# Study Guide: A Two-Helix Binder on a Helical Face

The surface to cover is a face built mostly from helices, with a loop near the end of the chain at its edge. It mixes greasy side chains with positively charged ones. The target is Basic salivary proline-rich 1-like, from *Paramuricea clavata*; the sequence may be one domain of it. The binder is a 64-residue minibinder with two helices. Structures and binding effects alike come from a structure prediction model; none has been tested in a laboratory.

Target sequence: MQIIPMQLYTVGKRMAEAINYKEAKEEMEKHFQFVAKEIGRDWKKLGRKLKRITKTIIENIDDEFQSTEEKAYQVLMKWYQANGQAGATKEVLIKALQAIDKTSIAEELVYRDHCDPSYGTRQDFAYI

Starting binder sequence: SRMVQRMVETMTELFDILEEVFRRLEEVERRGDDPELAKMLERIANRLMRIISGIFHEAKRLAQ

On the target, I4, L8, V11, M15 and A18 offer greasy contacts, R14, K22 and K25 carry positive charge, and F125, Y127 and I128 line the loop. Binder helix 1 brings V8, M11, F15 and F22 to the greasy parts and D16, E19 and E29 to the charges. Binder helix 2 brings M49, S53, F56, H57 and K60, largely toward M15 and the loop.

Each round tests swaps on the baseline, the best design so far. Swaps join the baseline only if the prediction improves.

## Round 1: V8T + G32A + F56A

What does V8T + G32A + F56A do to the strength of the complex?

Result: It weakens it greatly, by prediction. In the baseline, V8 packs against the target's Q7 and L8, and F56 against L8, G12 and F125; G32, in the loop between helices, only grazes K78. The variant gives no reliable pose, so its new contacts can't be read. A likely factor is lost greasy surface at 8 and 56, though the swaps aren't separated.

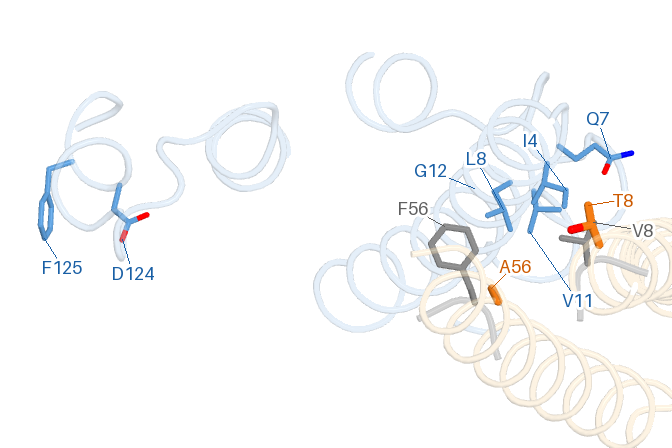
Close-up of V8T and F56A, with old side chains gray, new ones orange, and target residues including Q7, L8 and F125 blue. Each close-up shows one of several predicted models, with close polar atoms joined by dashes; some don't hold up in repeat predictions, and the text doesn't count them.

## Round 2: F56K + K60R + A63V

I'm worried F56K + K60R + A63V might wreck binding. Should I be?

Result: Yes, binding is predicted to worsen. All three sit on helix 2. F56 leaves the target's L8 and F125, while K56 packs against G12 and I128. K60 gives up a hydrogen bond to the backbone of A126 and its packing on Y127; R60 makes only slight contact there. A63 is peripheral before and after. Placing a charged chain where an aromatic one met greasy residues probably costs something.

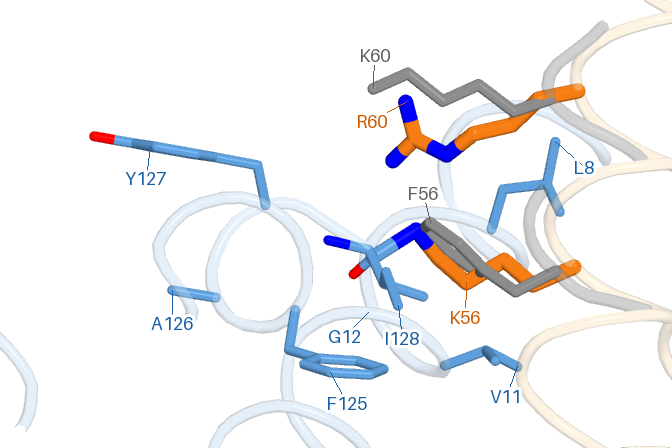
Close-up of F56K and K60R beside the target's L8, G12, F125, A126 and Y127.

## Round 3: F22M + L25Q + E42D

Is this binder a worse binder after F22M + L25Q + E42D than the baseline is?

Result: No, it is predicted to bind about the same. M22 on helix 1 still packs against the target's Y21 and K22, as F22 does. D42 on helix 2 keeps E42's salt bridge with K22, and position 25 stays marginal. The likely reason is that the swaps preserve character: greasy for greasy at 22, acid for acid at 42. The baseline is unchanged.

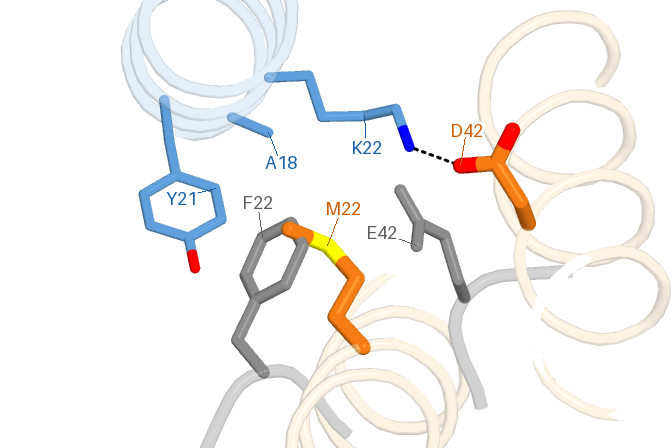
Close-up of F22M and E42D with the target's A18, Y21 and K22.

## Round 4: E29T + R31L + K60E

Hypothetically, would E29T + R31L + K60E make this binder worse at binding the target or better?

Result: Much worse, the model predicts. E29, late in helix 1, forms a salt bridge with the target's K25 and packs on Q81. R31 just brushes K78, and K60 reaches the A126 backbone and Y127. No trustworthy pose shows what replaces these contacts. T29 cannot supply the negative charge that faces K25, which may contribute.

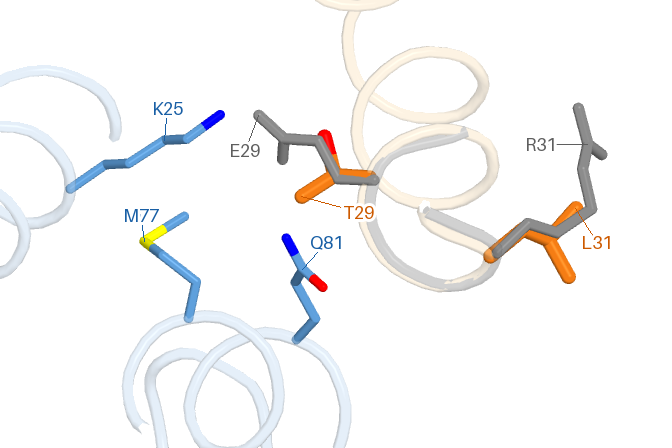
Close-up of E29T and R31L near the target's K25, M77 and Q81, with the variant laid onto the earlier pose.

## Round 5: E19T + E26L + N46H

Would you expect E19T + E26L + N46H to destabilise the binder–target complex?

Result: Yes, the complex is likely destabilised, and strongly, according to the prediction. On helix 1, E19 pairs with the target's R14 and E26 hydrogen-bonds to Y21; on helix 2, N46 hydrogen-bonds to K22. The variant's contacts are unresolved. Removing two acids from a binder that faces positive charge is a plausible cause, but no single swap can be blamed.

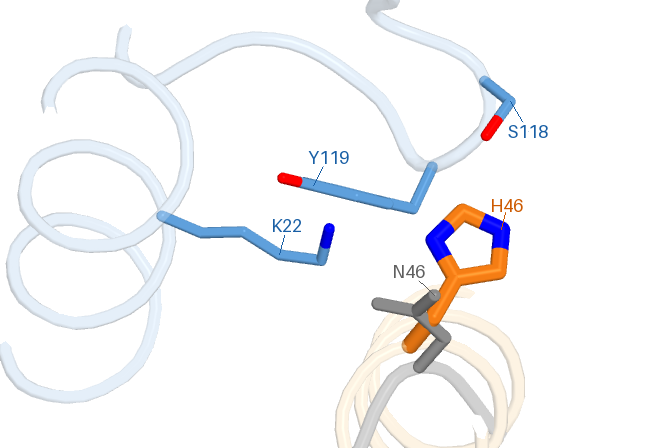
Close-up of N46H near the target's K22, S118 and Y119.

## Round 6: V8N + F15E + H57W

May I ask you to tell me whether the V8N + F15E + H57W variant binds the target less or more avidly than the baseline?

Result: Far less avidly, as modelled. F15, midway along helix 1, packs against the target's V11, R14 and M15; V8 covers Q7 and L8; H57 on helix 2 rests on D124 and F125. The new interface isn't predicted with confidence. Putting polar N8 and charged E15 in greasy positions probably hurts.

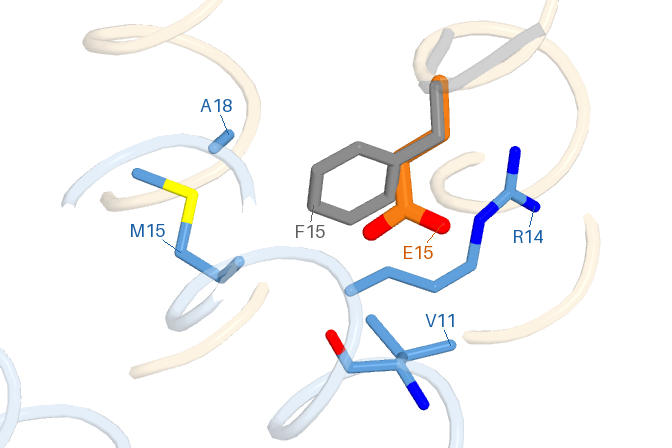
Close-up of F15E near the target's V11, R14, M15 and A18, with the variant laid onto the earlier pose.

## Round 7: E19V + S53P + Q64R

What does E19V + S53P + Q64R do to the strength of the complex?

Result: It is predicted to weaken it a great deal. V19 loses the salt bridge with the target's R14. P53, within helix 2, packs on M15 instead of F125. Position 64 has no steady contact either way. Elsewhere, F22, E42 and N46 all lose contacts with K22. Proline fits poorly inside a helix, so S53P may disturb its neighbours.

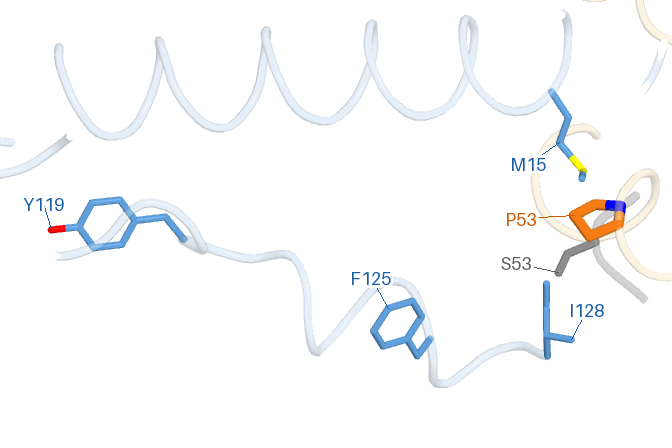
Close-up of S53P with the target's M15, Y119, F125 and I128.

## Round 8: V8I + E13R + F15L

I'm worried V8I + E13R + F15L might wreck binding. Should I be?

Result: No, it should enhance it, by prediction. I8 still covers the target's Q7 and L8, and L15 still packs against V11, R14 and M15. Position 13 touches nothing steadily before or after. F22 also gains packing on A18, and E26 on Y21. Both contacting swaps stay greasy, which probably lets the packing persist; which one helps is unknown. All three swaps enter the baseline.

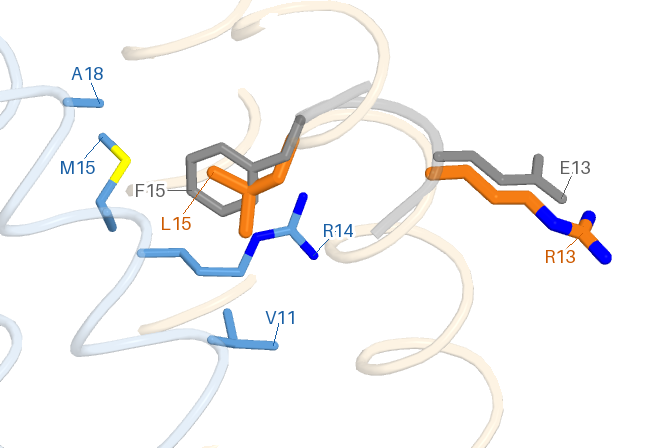
Close-up of E13R and F15L with the target's V11, R14, M15 and A18.

## Round 9: I8Q + L15H + L25K

Is this binder a worse binder after I8Q + L15H + L25K than the baseline is?

Result: Yes, it is predicted to bind far worse. I8 and L15 hold the greasy contacts just described, while L25 merely skims the target's K25. The model commits to no pose for the variant. More polar chains at 8 and 15 are one likely cause; a lysine near K25 also adds like charge.

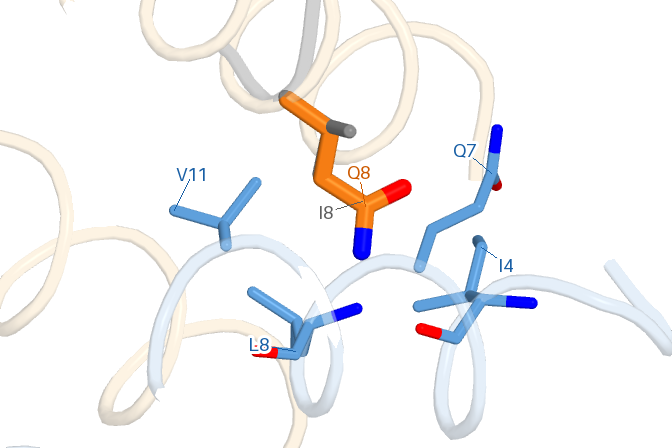
Close-up of I8Q near the target's I4, Q7, L8 and V11, with the variant laid onto the earlier pose.

## Round 10: N46D + M49I + A63L

Hypothetically, would N46D + M49I + A63L make this binder worse at binding the target or better?

Result: Neither better nor worse, in the prediction. On helix 2, N46 trades its hydrogen bond to the target's K22 for one from D46 to Y119. I49 keeps most of M49's packing, including M15 and K22, but leaves A18. L63 newly packs on I4 as V4 lets go of it. Gains and losses may roughly cancel. The baseline stays put.

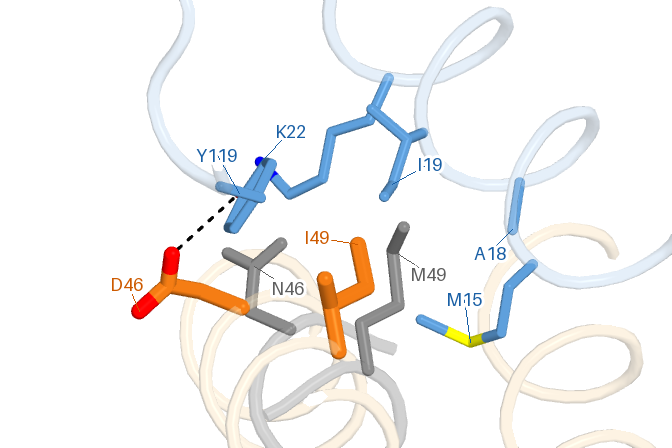
Close-up of N46D and M49I with the target's M15, A18, K22 and Y119.

## Round 11: F22M + F56I + K60V

Would you expect F22M + F56I + K60V to destabilise the binder–target complex?

Result: No, the complex is likely stabilised, by prediction. M22 keeps the target's A18 and Y21 but drops K22. I56 gives up L8 and G12, keeps V11 and F125, and adds M15. V60 holds Y127 and adds I128. V4 and Q5 lose their packing on I4. Greasy chains at 56 and 60 plausibly suit these greasy neighbours, though the credit can't be divided. All three swaps join the baseline.

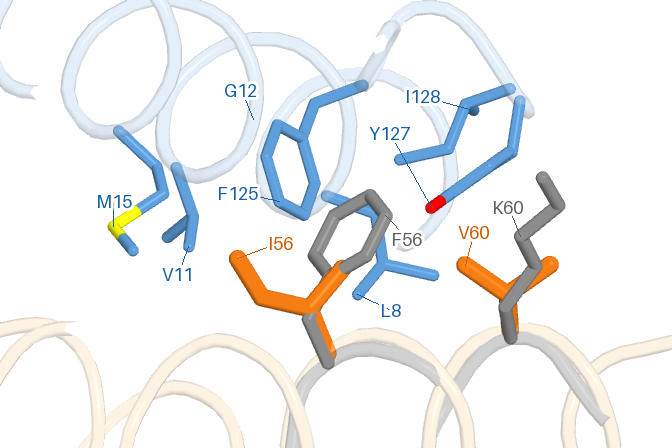
Close-up of F56I and K60V with the target's V11, M15, F125, Y127 and I128.

## Round 12: L15F + D16E + E19Q

May I ask you to tell me whether the L15F + D16E + E19Q variant binds the target less or more avidly than the baseline?

Result: Much less avidly, the model predicts. L15 packs against the target's V11, R14 and M15, while D16 and E19 both pair with R14. The variant's pose is too uncertain to read. E16 keeps its negative charge but Q19 doesn't, so a weaker attraction to R14 may play a part.

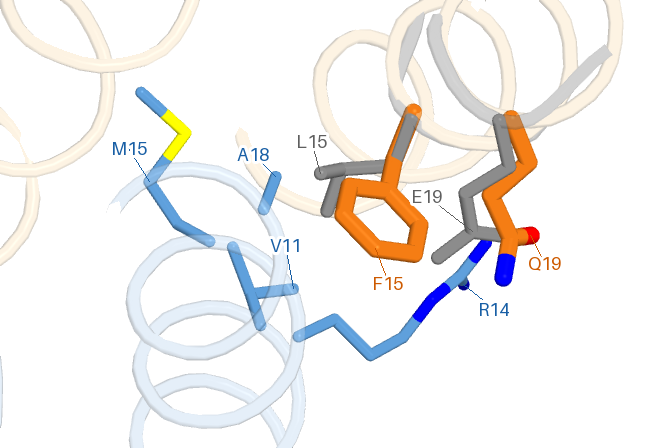
Close-up of L15F and E19Q near the target's V11, R14 and M15, with the variant laid onto the earlier pose.

## Round 13: S1D + D16P + L18P

What does S1D + D16P + L18P do to the strength of the complex?

Result: It weakens it severely, by prediction. S1 scarcely meets the target's I4 and L18 scarcely meets M15 and A18, but D16 pairs with R14. The new contacts can't be trusted. Two prolines inside helix 1 probably disrupt the helix, and P16 also loses the charge.

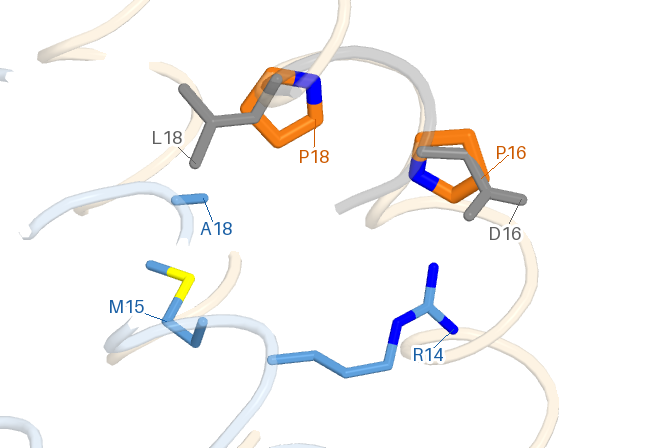
Close-up of D16P and L18P near the target's R14, M15 and A18.

## Round 14: L15E + M49P + I56Y

I'm worried L15E + M49P + I56Y might wreck binding. Should I be?

Result: Yes, binding is predicted to worsen sharply. E15 actually keeps its packing and gains a salt bridge with the target's R14. But P49 has only faint contact with M15 and K22 and loses A18, and Y56 moves from V11, M15 and F125 to L8 and G12. V60 also leaves Y127. A proline within helix 2 is a likely culprit, though not an isolated one.

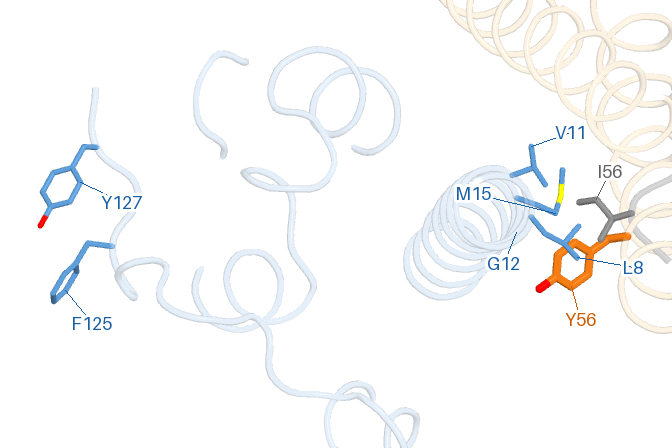
Close-up of I56Y with the target's L8, V11, G12, M15 and F125.

## Round 15: L15Q + E26Q + R30L

Is this binder a worse binder after L15Q + E26Q + R30L than the baseline is?

Result: Yes, it is predicted to bind far worse, and the binder shifts on the target. Q15 hydrogen-bonds to the backbone of R14 but no longer packs on V11. Q26 swaps its bond to Y21 for one to the target's E17. Position 30 stays marginal, while E29 loses K25 and Q81. Replacing greasy L15 with a polar chain may loosen the fit.

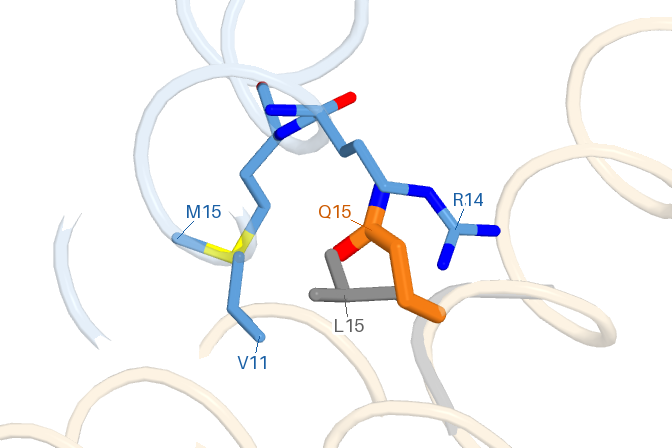
Close-up of L15Q with the target's V11, R14 and M15, with the old binder laid onto the new pose.

## Round 16: L15F + E19V + A59M

Hypothetically, would L15F + E19V + A59M make this binder worse at binding the target or better?

Result: Much worse, as computed. L15 and E19 lose their established partners, V11, R14 and M15 for the first and R14 for the second, at least as far as any dependable pose shows. A59 on helix 2 only grazes the target's L8. V19 cannot pair with R14's charge, a possible contributor.

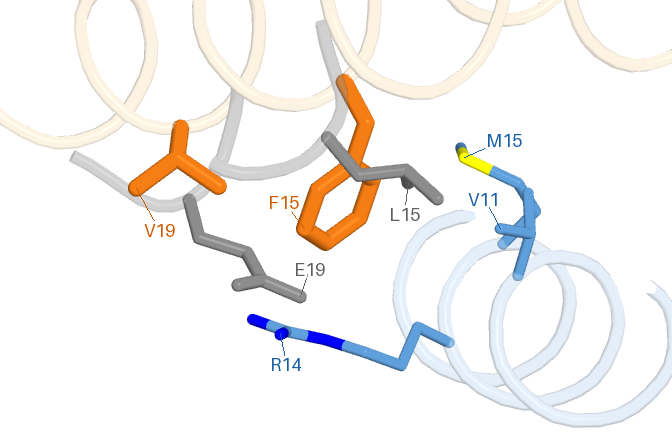
Close-up of L15F and E19V with the target's V11, R14 and M15.

## Round 17: E19W + I52F + A63L

Would you expect E19W + I52F + A63L to destabilise the binder–target complex?

Result: Yes, the complex is likely destabilised, and heavily, by prediction. W19 packs on the target's A18 and Y21 but gives up the salt bridge with R14. F52 spreads from M15 to V11 and F125, while I56 loses V11 and M15. L63 gains I4. The bulkier F52 may crowd out I56; added contacts do not rescue the design.

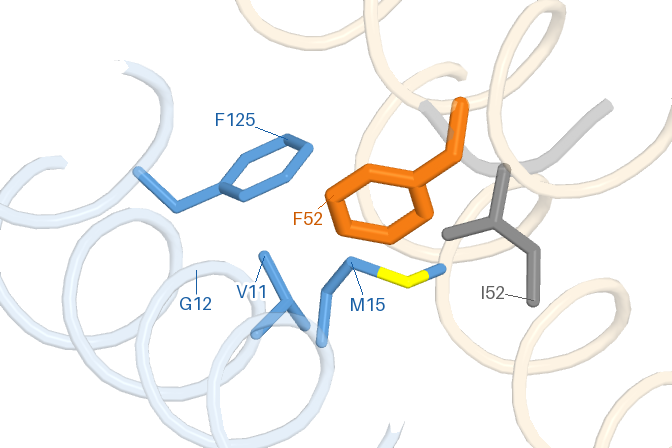
Close-up of I52F with the target's V11, G12, M15 and F125.

## The Design That Stands

The best design overall is the round 11 baseline, predicted to bind far better than the start. It carries V8I, E13R, F15L, F22M, F56I and K60V.

Final binder sequence: SRMVQRMIETMTRLLDILEEVMRRLEEVERRGDDPELAKMLERIANRLMRIISGIIHEAVRLAQ

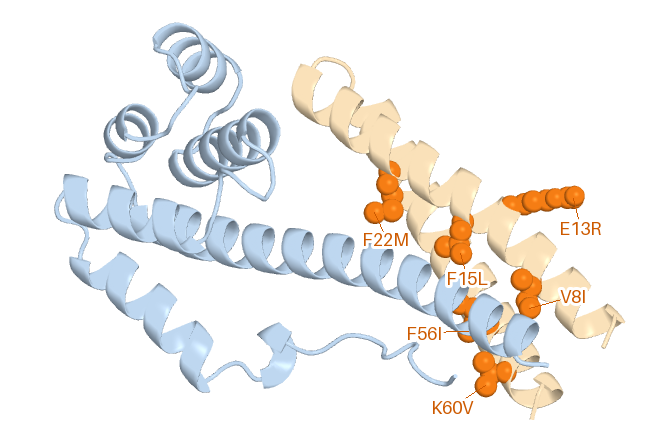
The whole final complex, target pale blue and binder pale orange, with side chains that differ from the start as orange spheres.

## What This Target Wants from a Binder

The predictions favor greasy side chains at helix 1 positions 8 and 15, against the target's L8, V11 and M15. Every polar swap there falls in a much weaker variant, always with company. Leucine at 15 sits in the best design; both returns to phenylalanine come with a lost acid at 19, so its own effect is unclear. Position 22 accepts phenylalanine or methionine.

Acids appear to suit positions 16, 19 and 29, facing the target's R14 and K25. Every variant that removes one fares far worse, though never by that swap alone. E26, which meets Y21, shows the same pattern.

On helix 2, the favored design has isoleucine at 56 and valine at 60, near M15 and the F125–I128 loop. Position 49 tolerates methionine or isoleucine. Prolines inside either helix are best avoided, since every variant with one is predicted to be far weaker. Finally, a new contact is not proof of improvement: L15E and E19W both gain some in variants that lose badly.